Mutating a two-helix minibinder against a MarR family regulator

The starting design was a 67-residue minibinder, two helices joined by a loop, lying across a mostly helical surface of a MarR family transcriptional regulator.

Target sequence: MERAEDHVDHVLRQWRAERPDIDPSPMGVIGRISRAAQTLSKRNRAVFARHQLQPWEFDILATLRRSGPPYRMTAGGLSGASMVTSGAITNRIDHLVIRGLVTRETDPDNRRSVLITLTDAGRDLIDQAVTDHVNGEARSLAALSPTEQDQLAALLRKLLLSHGDAPAGAQAGAQAGAQAGAASSRR

Starting design: SIEEVKRAMEVASENWIATQKVLKDILDEAGEGTPEGDLIDDIMVYVSDKHDERLDILDKLLERLRQ

Predicted structure:
């Protein structure tokens, strides 16, 4: 355990040998963040695939699910809340409508705005997928004690905040029917 | 036509879902977390990635036809 090395330990040793004039220790942190994200993303994609979900489908359905009843957001709201670019979001929503996982309708108060609502089938699918996703993440973290998980989360939060990572500036819940998140994050 | 491309997207999605369901059945029989199960997970991710690429191409075709 204490003497086991990961790939980043190997890379750091190589750099210390080849460039003893520099301190590569920042690579120890950044390299591990990058490798952990890549490894865990692959495991998450396997879980999504088991539920016949692309990662972007999971993201959109989860965003709608988290918004609370009636699980409805504008297409602009979803674009801001998801990792998918705004230009692609309309076509992506069309895929979800074809699958019967969401409905799309023109906003009666704004003909240029589209309301996206989770169907019962979409809610059932995302609820099952989220359960497996959370359980899979818990298993992925099993090498860390609960205290170590809390410490890692706190350190990563501190790092993210130093780079301006903030939730969407969402007083949008005060707007009638609008969900916090997507449009506000663009401001 | 736009309707023909939308039908192609519909067929592609139906085929992808059917493929993933078969792979899921094989995964359930092989057992999650086994070496065989891990390979099936890799195949399911590969199939998902290829489906997404196909949809991206069809999305681009739709955008051109709408212009």
């Amino acid at each position: 355990m204490e003497r086991a090395e990961d790939h980043v330990d190997h890379v750091l040793r190589q750099w210390r040998a080849e460039r003893p004039d520099i301190d590569p220790s920042p690579m120890g942190v950044i390299g591990r963040i990058s490798r952990a994200a890549q490894t865990l993303s692959k495991r998450n994609r396997a879980v999504f695939a088991r539920h016949q979900l692309q990662p972007w489908e999971f993201d959109i359905l989860a965003t709608l699910r988290r918004s609370g009843p009636p699980y409805r957001m504008t297409a602009g709201g979803l674009s801001g809340a998801s990792m998918v670019t705004s230009g692609a979001i309309t076509n992506r929503i069309d895929h979800l409508v074809i699958r019967g996982l969401v409905t799309r309708e023109t906003d009666p108060d704004n003909r240029r705005s589209v309301l996206i609502t989770l169907t019962d089938a979409g809610r059932d699918l995302i609820d099952q997928a989220v359960t497996d996703h959370v359980n899979g993440e818990a298993r992925s973290l099993a090498a860390l004690s609960p205290t170590e998980q809390d410490q890692l989360a706190a350190l990563l939060r501190k790092l993210l905040l130093s780079h301006g990572d903030a939730p969407a500036g969402a007083q949008a819940g005060a707007q009638a029917g609008a969900q916090a998140g997507a449009a506000s994050s663009r401001r | 036509s736009i309707e023909e491309v939308k039908r192609a997207m519909e067929v592609a999605s139906e085929n992808w879902i059917a493929t993933q369901k078969v792979l899921k059945d094989i995964l359930d029989e092989a057992g999650e977390g086994t070496p065989e199960g891990d390979l099936i997970d890799d195949i399911m991710v590969y199939v998902s990635d290829k489906h997404d690429e196909r949809l991206d191409i069809l999305d681009k075709l739709l955008e051109r036809l709408r212009q």

The binder's first helix rested on the target's Gln52–Gln54 loop and on His95, Ile98 and Arg99. Its second helix offered a row of aspartates to the target's Lys42, Arg45, Arg50 and Arg92. All structures and binding effects described here were computed, and none was measured in a laboratory. Each variant was made from, and compared with, the best design so far, called the parent.

1. E10Y + D41A + V45T. Binder Glu10 lay against target Ile98, Asp41 touched Ala46 and formed a salt bridge with Arg50, and Val45 rested on Arg45 and Ala46. The variant was a poorer predicted binder. It could not be placed reliably on the target, perhaps because alanine cannot pair with Arg50.

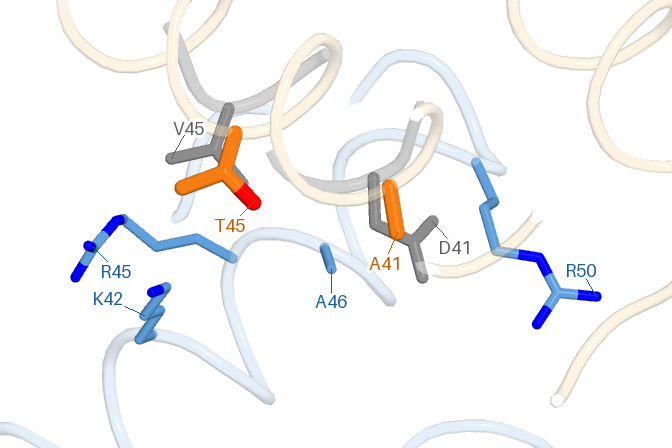
V45T and D41A beside target Lys42, Arg45, Ala46 and Arg50, with old side chains gray, new ones orange and target residues blue. Throughout, dashed lines are the polar contacts of just the one model drawn; the text counts only contacts that most of the models share.

2. K21Q + D41N. These mutations neutralized Lys21, which touched target Gln52, and Asp41, a partner of target Arg50. The result was expected to be a weaker binder. Its position was uncertain. Asparagine keeps aspartate's shape, so the missing charge may have mattered.

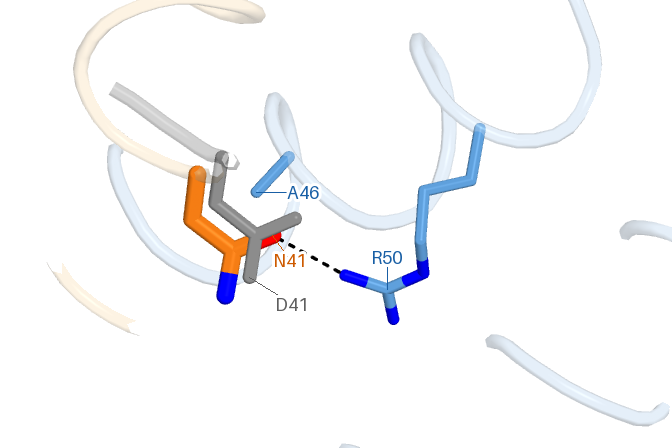
D41N beside target Ala46 and Arg50.

3. M44R + D49S. Met44 had covered target Ala49 and Arg50, while Asp49 paired with target Arg45. This gave a poorer predicted binder, with no dependable binding mode. Adding a positive charge and removing a negative one probably suited the target's arginines badly.

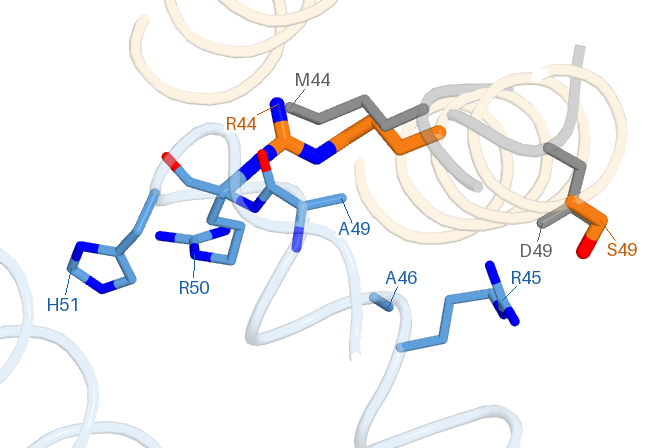
M44R and D49S near target Arg45, Ala49 and Arg50.

4. K24W + D52G + L55T. Binder Lys24 touched target Arg50, Asp52 hydrogen-bonded to Trp56 and paired with Arg92, and Leu55 met His95. The variant was expected to be a weaker binder, and its interface was unresolved. Glycine removes those polar side-chain contacts and may also have loosened the helix.

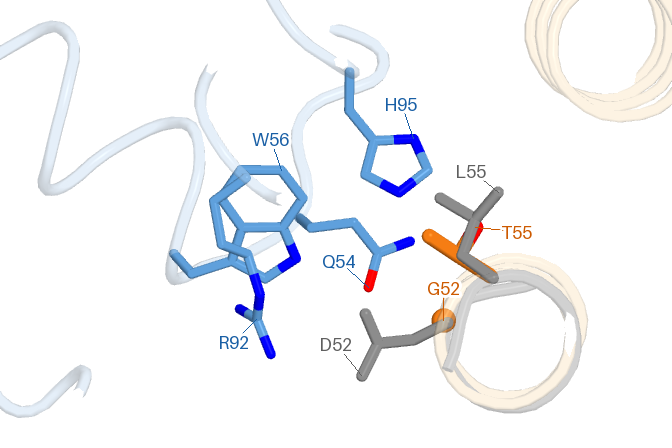
D52G and L55T with target Gln54, Trp56, Arg92 and His95.

5. E10Y + L55Y. Tyrosines replaced the residues lying against target Ile98 and His95. Predicted binding was about the same, so the parent stayed. Both tyrosines kept those contacts and Tyr55 also reached target Trp56, but binder Asp52 lost its hydrogen bond to Trp56, and Met9 left target His95. Gains and losses may have cancelled.

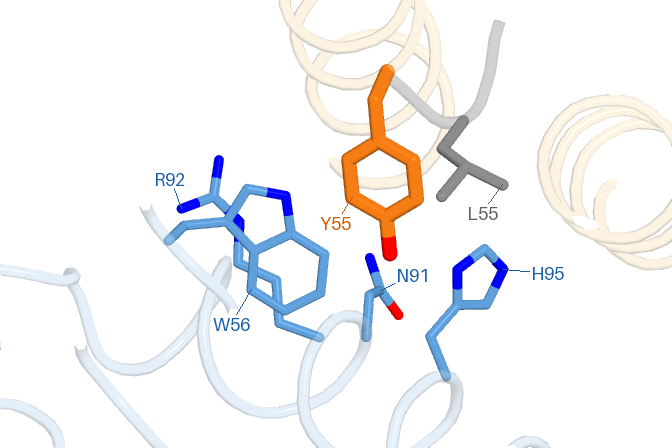
L55Y among target Trp56, Asn91, Arg92 and His95.

6. M9H + D42Y + D59E. In the parent, Met9 touched target His95, Asp42 paired with target Lys42, and Asp59 met target Asn91 while hydrogen-bonding to His95. A poorer predicted binder resulted. The modelled complex was too uncertain to show which mutation was responsible.

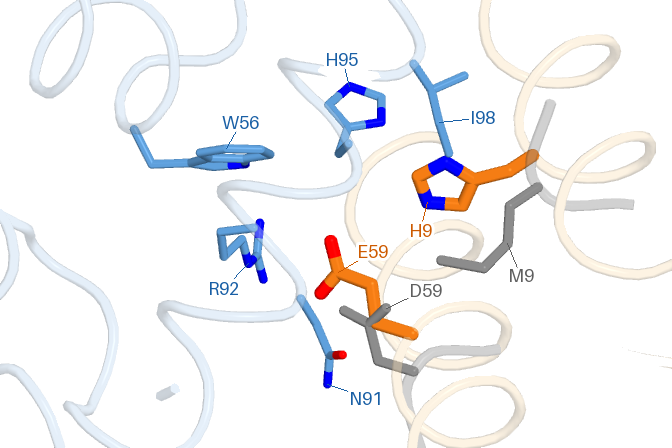
D59E and M9H near target Asn91, His95 and Ile98.

7. Q20S + S48H + D56N. Binder Gln20 grazed target Ala49 and Gln52, the Ser48 backbone hydrogen-bonded to Gln54, and Asp56 paired with Arg92. This combination was expected to be a weaker binder. It had no clear placement, possibly because the histidine ring crowded the target's loop.

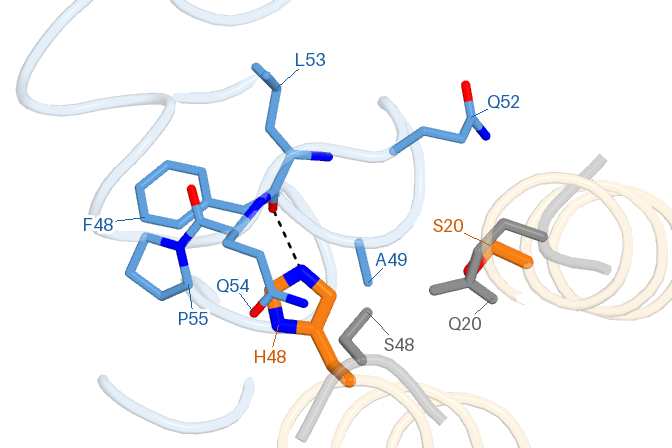
S48H and Q20S beside target Ala49, Gln52, Leu53 and Gln54.

8. E32L + V45F + D49E. Glu32, in the binder's loop, formed a salt bridge with target Arg50. Val45 lay on target Arg45 and Ala46, and Asp49 paired with Arg45. The variant was a poorer predicted binder, without a trustworthy interface. The lost charge or the bulky ring could have been the cause.

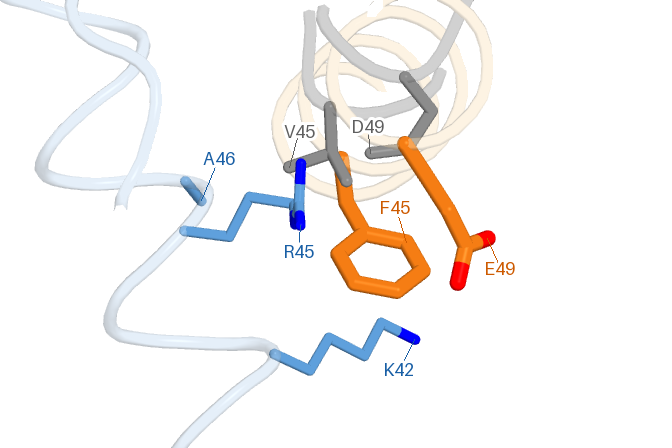
V45F and D49E facing target Lys42, Arg45 and Ala46.

9. K24P + D49N. Lys24 had rested against target Arg50, and Asp49 had paired with target Arg45. The pair was expected to make a weaker binder. No reliable complex emerged. Proline probably disturbed the first helix, and asparagine cannot form a salt bridge.

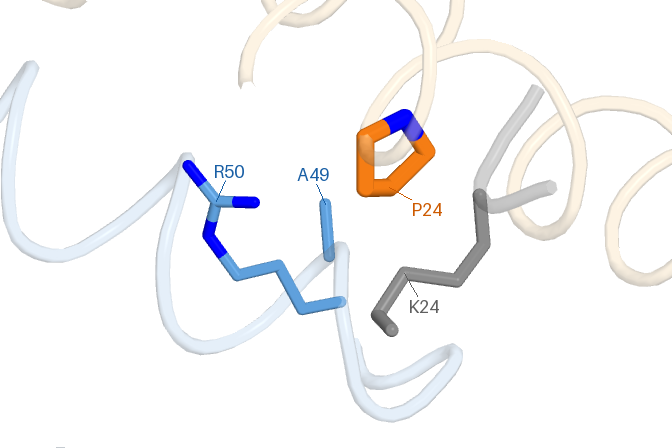
K24P beside target Ala49 and Arg50.

10. S48N + D59F. Ser48 held target Gln54 through its backbone, while Asp59 contacted target Asn91 and His95. This variant was a far better predicted binder and became the parent. Asn48 kept the backbone bond, added a hydrogen bond to the backbone of target Leu53, and settled against Ala49 and Gln54. Phe59 nestled among target Trp56, Asn91, Arg92 and His95, its backbone bonding to Asn91. Together, the loop hydrogen bond and aromatic packing apparently outweighed the salt bridges lost by binder Asp42 and Asp56, though neither mutation was tried alone.

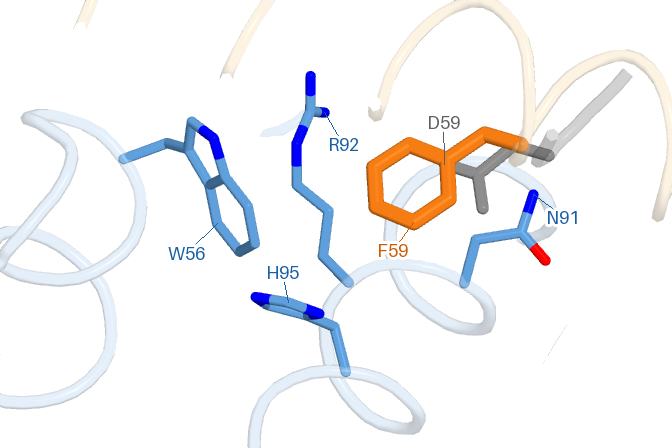
D59F among target Trp56, Asn91, Arg92 and His95.

11. E32N + N48H + L55I. Glu32 paired with target Arg50, Asn48 gripped the target's loop, and Leu55 touched target His95. The outcome was a far poorer predicted binder that could not be positioned with confidence. As in variant 7, histidine may have fitted badly at position 48, although a charge facing Arg50 also disappeared.

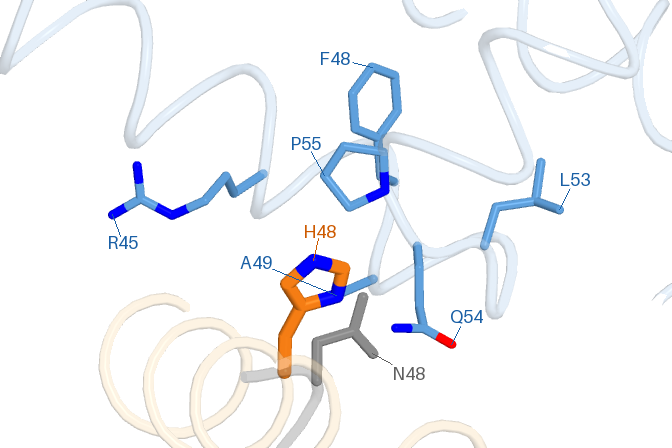
N48H near target Ala49, Leu53 and Gln54.

12. R7K + D41L. Arg7 made no consistent contact, whereas Asp41 engaged target Ala46 and Arg50. The variant was expected to be a much weaker binder, and its placement was unreliable. Since R7K was conservative, losing the Asp41 salt bridge was the likelier cause, in line with variants 1 and 2.

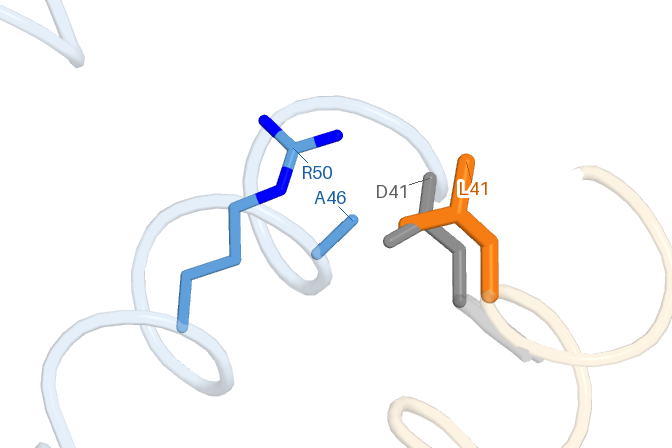
D41L beside target Ala46 and Arg50.

13. E10R + W16Y + D52Q. Glu10 touched target Ile98, Trp16 spanned the target's loop and Arg99, and Asp52 lay on target Gln54 and hydrogen-bonded to Trp56. Predicted binding hardly changed, and the parent was kept. Arg10 and binder Gln52 preserved the old contacts. Tyr16 covered only target Gln52 but hydrogen-bonded to the Leu53 backbone, which may have offset its smaller ring.

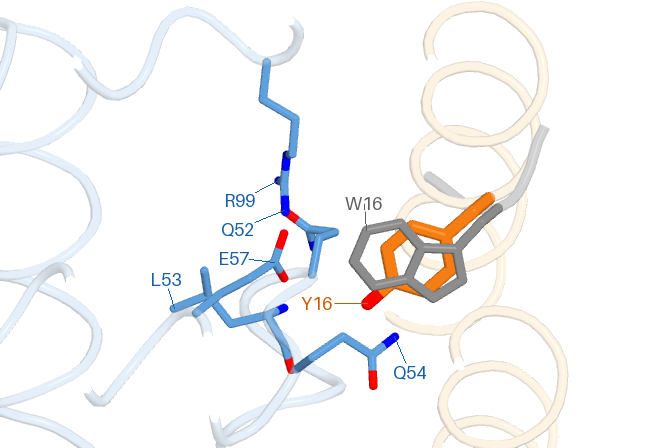
W16Y with target Gln52, Leu53, Gln54 and Arg99.

14. Q20E + K24E + L55F. Binder Gln20 brushed target Ala49 and Gln52, Lys24 met Arg50, and Leu55 met His95. This was a far poorer predicted binder, with no reliable contacts to explain why. Position 55 had accepted tyrosine earlier, so suspicion fell on the glutamates, which sat one turn apart and may have repelled each other.

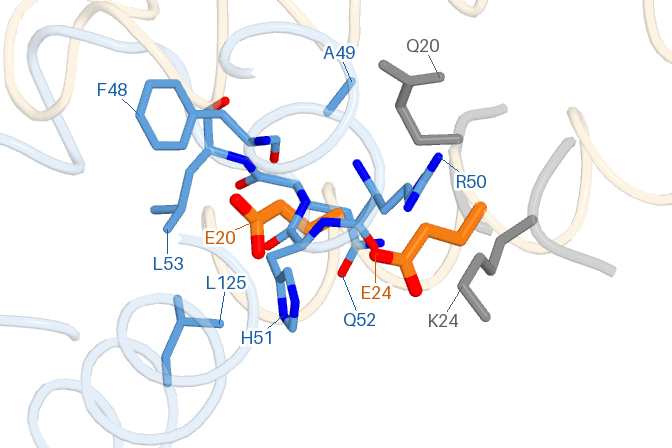
Q20E and K24E, overlaid on the parent's pose, near target Ala49, Arg50 and Gln52.

15. K24V + M44L + D52Q. Lys24 and Met44 both lay against target Arg50, with Met44 also on Ala49, and Asp52 contacted target Gln54 and Trp56. The variant was expected to be a stronger binder and became the parent. Val24 and binder Gln52 kept their predecessors' contacts, while Leu44 only grazed the target. Binder Met9, Gln20 and Leu62 gained contacts with target Ile98, Gln52 and Asn91, respectively. Variant 13 shared those gains and D52Q without improving, so contacts alone did not explain the result. Removing a positive charge beside Arg50 may have helped.

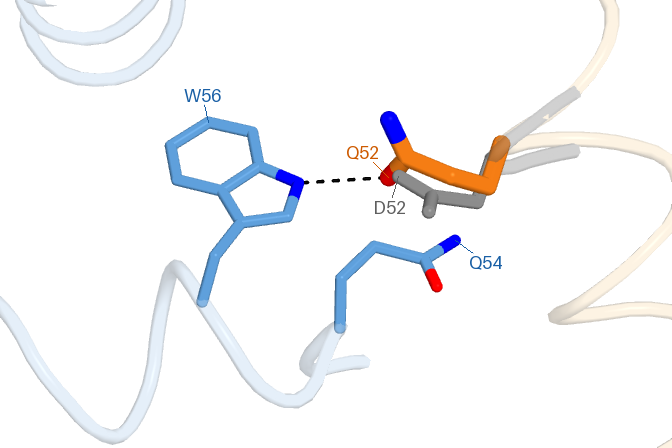
D52Q beside target Gln54 and Trp56.

16. K6F + L62H + R66Q. Lys6 touched target Asp94 and Ile98, close to the like-charged Arg104. Leu62 lay on target Asn91, and Arg66 hydrogen-bonded to Asn91 and paired with Asp94. The mutations produced a far poorer predicted binder. Phe6 retained only Ile98, His62 made glancing contact, and Gln66 had no lasting partner. Stripping two positive charges from around Asp94 probably contributed.

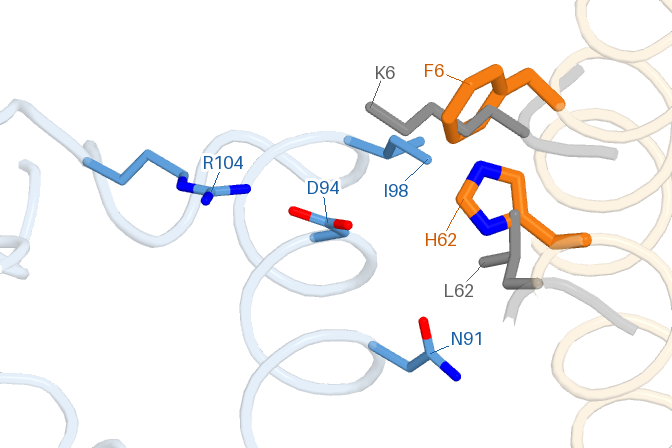
K6F and L62H near target Asn91, Asp94, Ile98 and Arg104.

17. Q20S + E63D. Both mutations shortened a side chain: Gln20 rested on target Gln52, and Glu63 skimmed target Ala88 and Asn91. The variant was expected to be a weaker binder. Ser20 kept its contact and Asp63 gained a hydrogen bond to Asn91, while binder Lys21 left target Gln52. These small shifts offered no clear explanation.

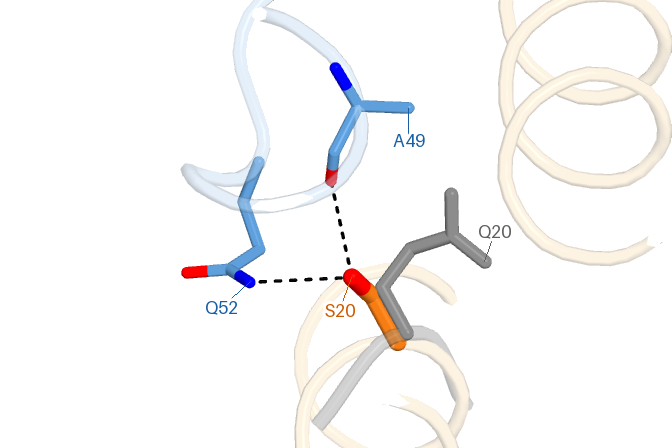
Q20S beside target Ala49 and Gln52.

18. V24A + F59L + R66Q. Val24 touched target Arg50, Phe59 sat among target Trp56, Asn91, Arg92 and His95, and Arg66 held target Asn91 and Asp94. The result was a far poorer predicted binder. Ala24 scarcely reached Arg50, Leu59 lost Trp56 and His95, and Gln66 kept the Asn91 hydrogen bond without the salt bridge. Binder Met9 also left His95 and Ile98. Thinner packing and the missing charge plausibly shared the blame.

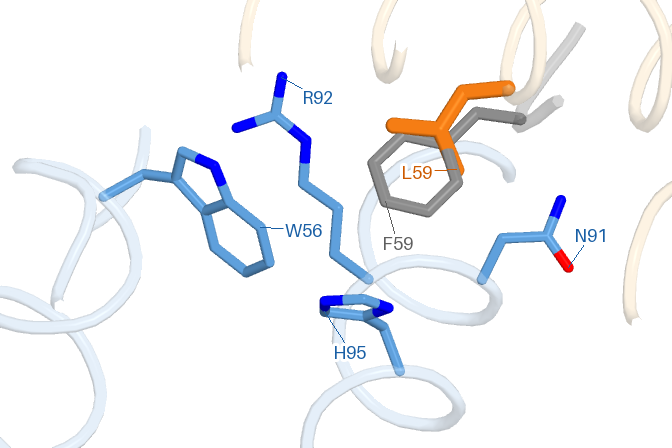
F59L among target Trp56, Asn91, Arg92 and His95.

The best design was variant 15, carrying K24V + M44L + S48N + D52Q + D59F. It was a far better predicted binder than the starting design, and its interface was modelled with confidence.

Final design: SIEEVKRAMEVASENWIATQKVLVDILDEAGEGTPEGDLIDDILVYVNDKHQERLDILFKLLERLRQ

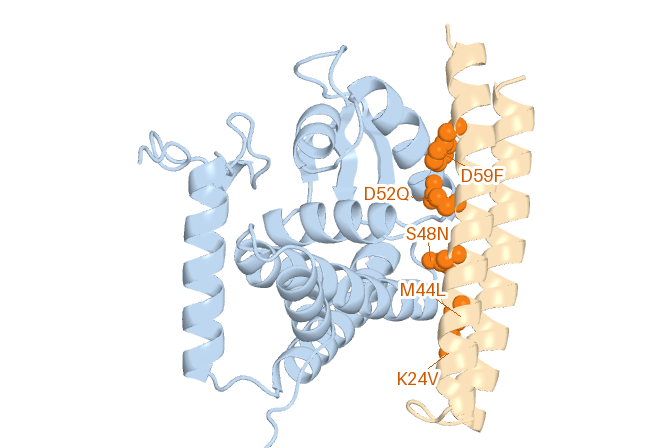
The final complex, with the target pale blue, the binder pale orange and the mutated side chains as orange spheres.

The predictions favored a binder that held three neighboring areas of this target. At target Trp56 and Asn91–His95, they favored an aromatic ring at binder position 59, with Lys6 and Arg66 supplying positive charge near Asp94. At the target's loop, they favored Asn48, a compact amide that bonded to the backbone, and an aromatic residue at position 16. At target Arg45 and Arg50, they favored acids at binder positions 32, 49 and especially 41, alongside an uncharged valine at 24.

Binder position 10 accepted varied side chains, and either aspartate or glutamine at 52 could hydrogen-bond to Trp56. Since mutations always came in groups, each preference remained an inference. The predictions argued against neutralizing Asp41 or Arg66, shrinking Phe59, placing histidine at 48, and putting proline or glycine into the helices.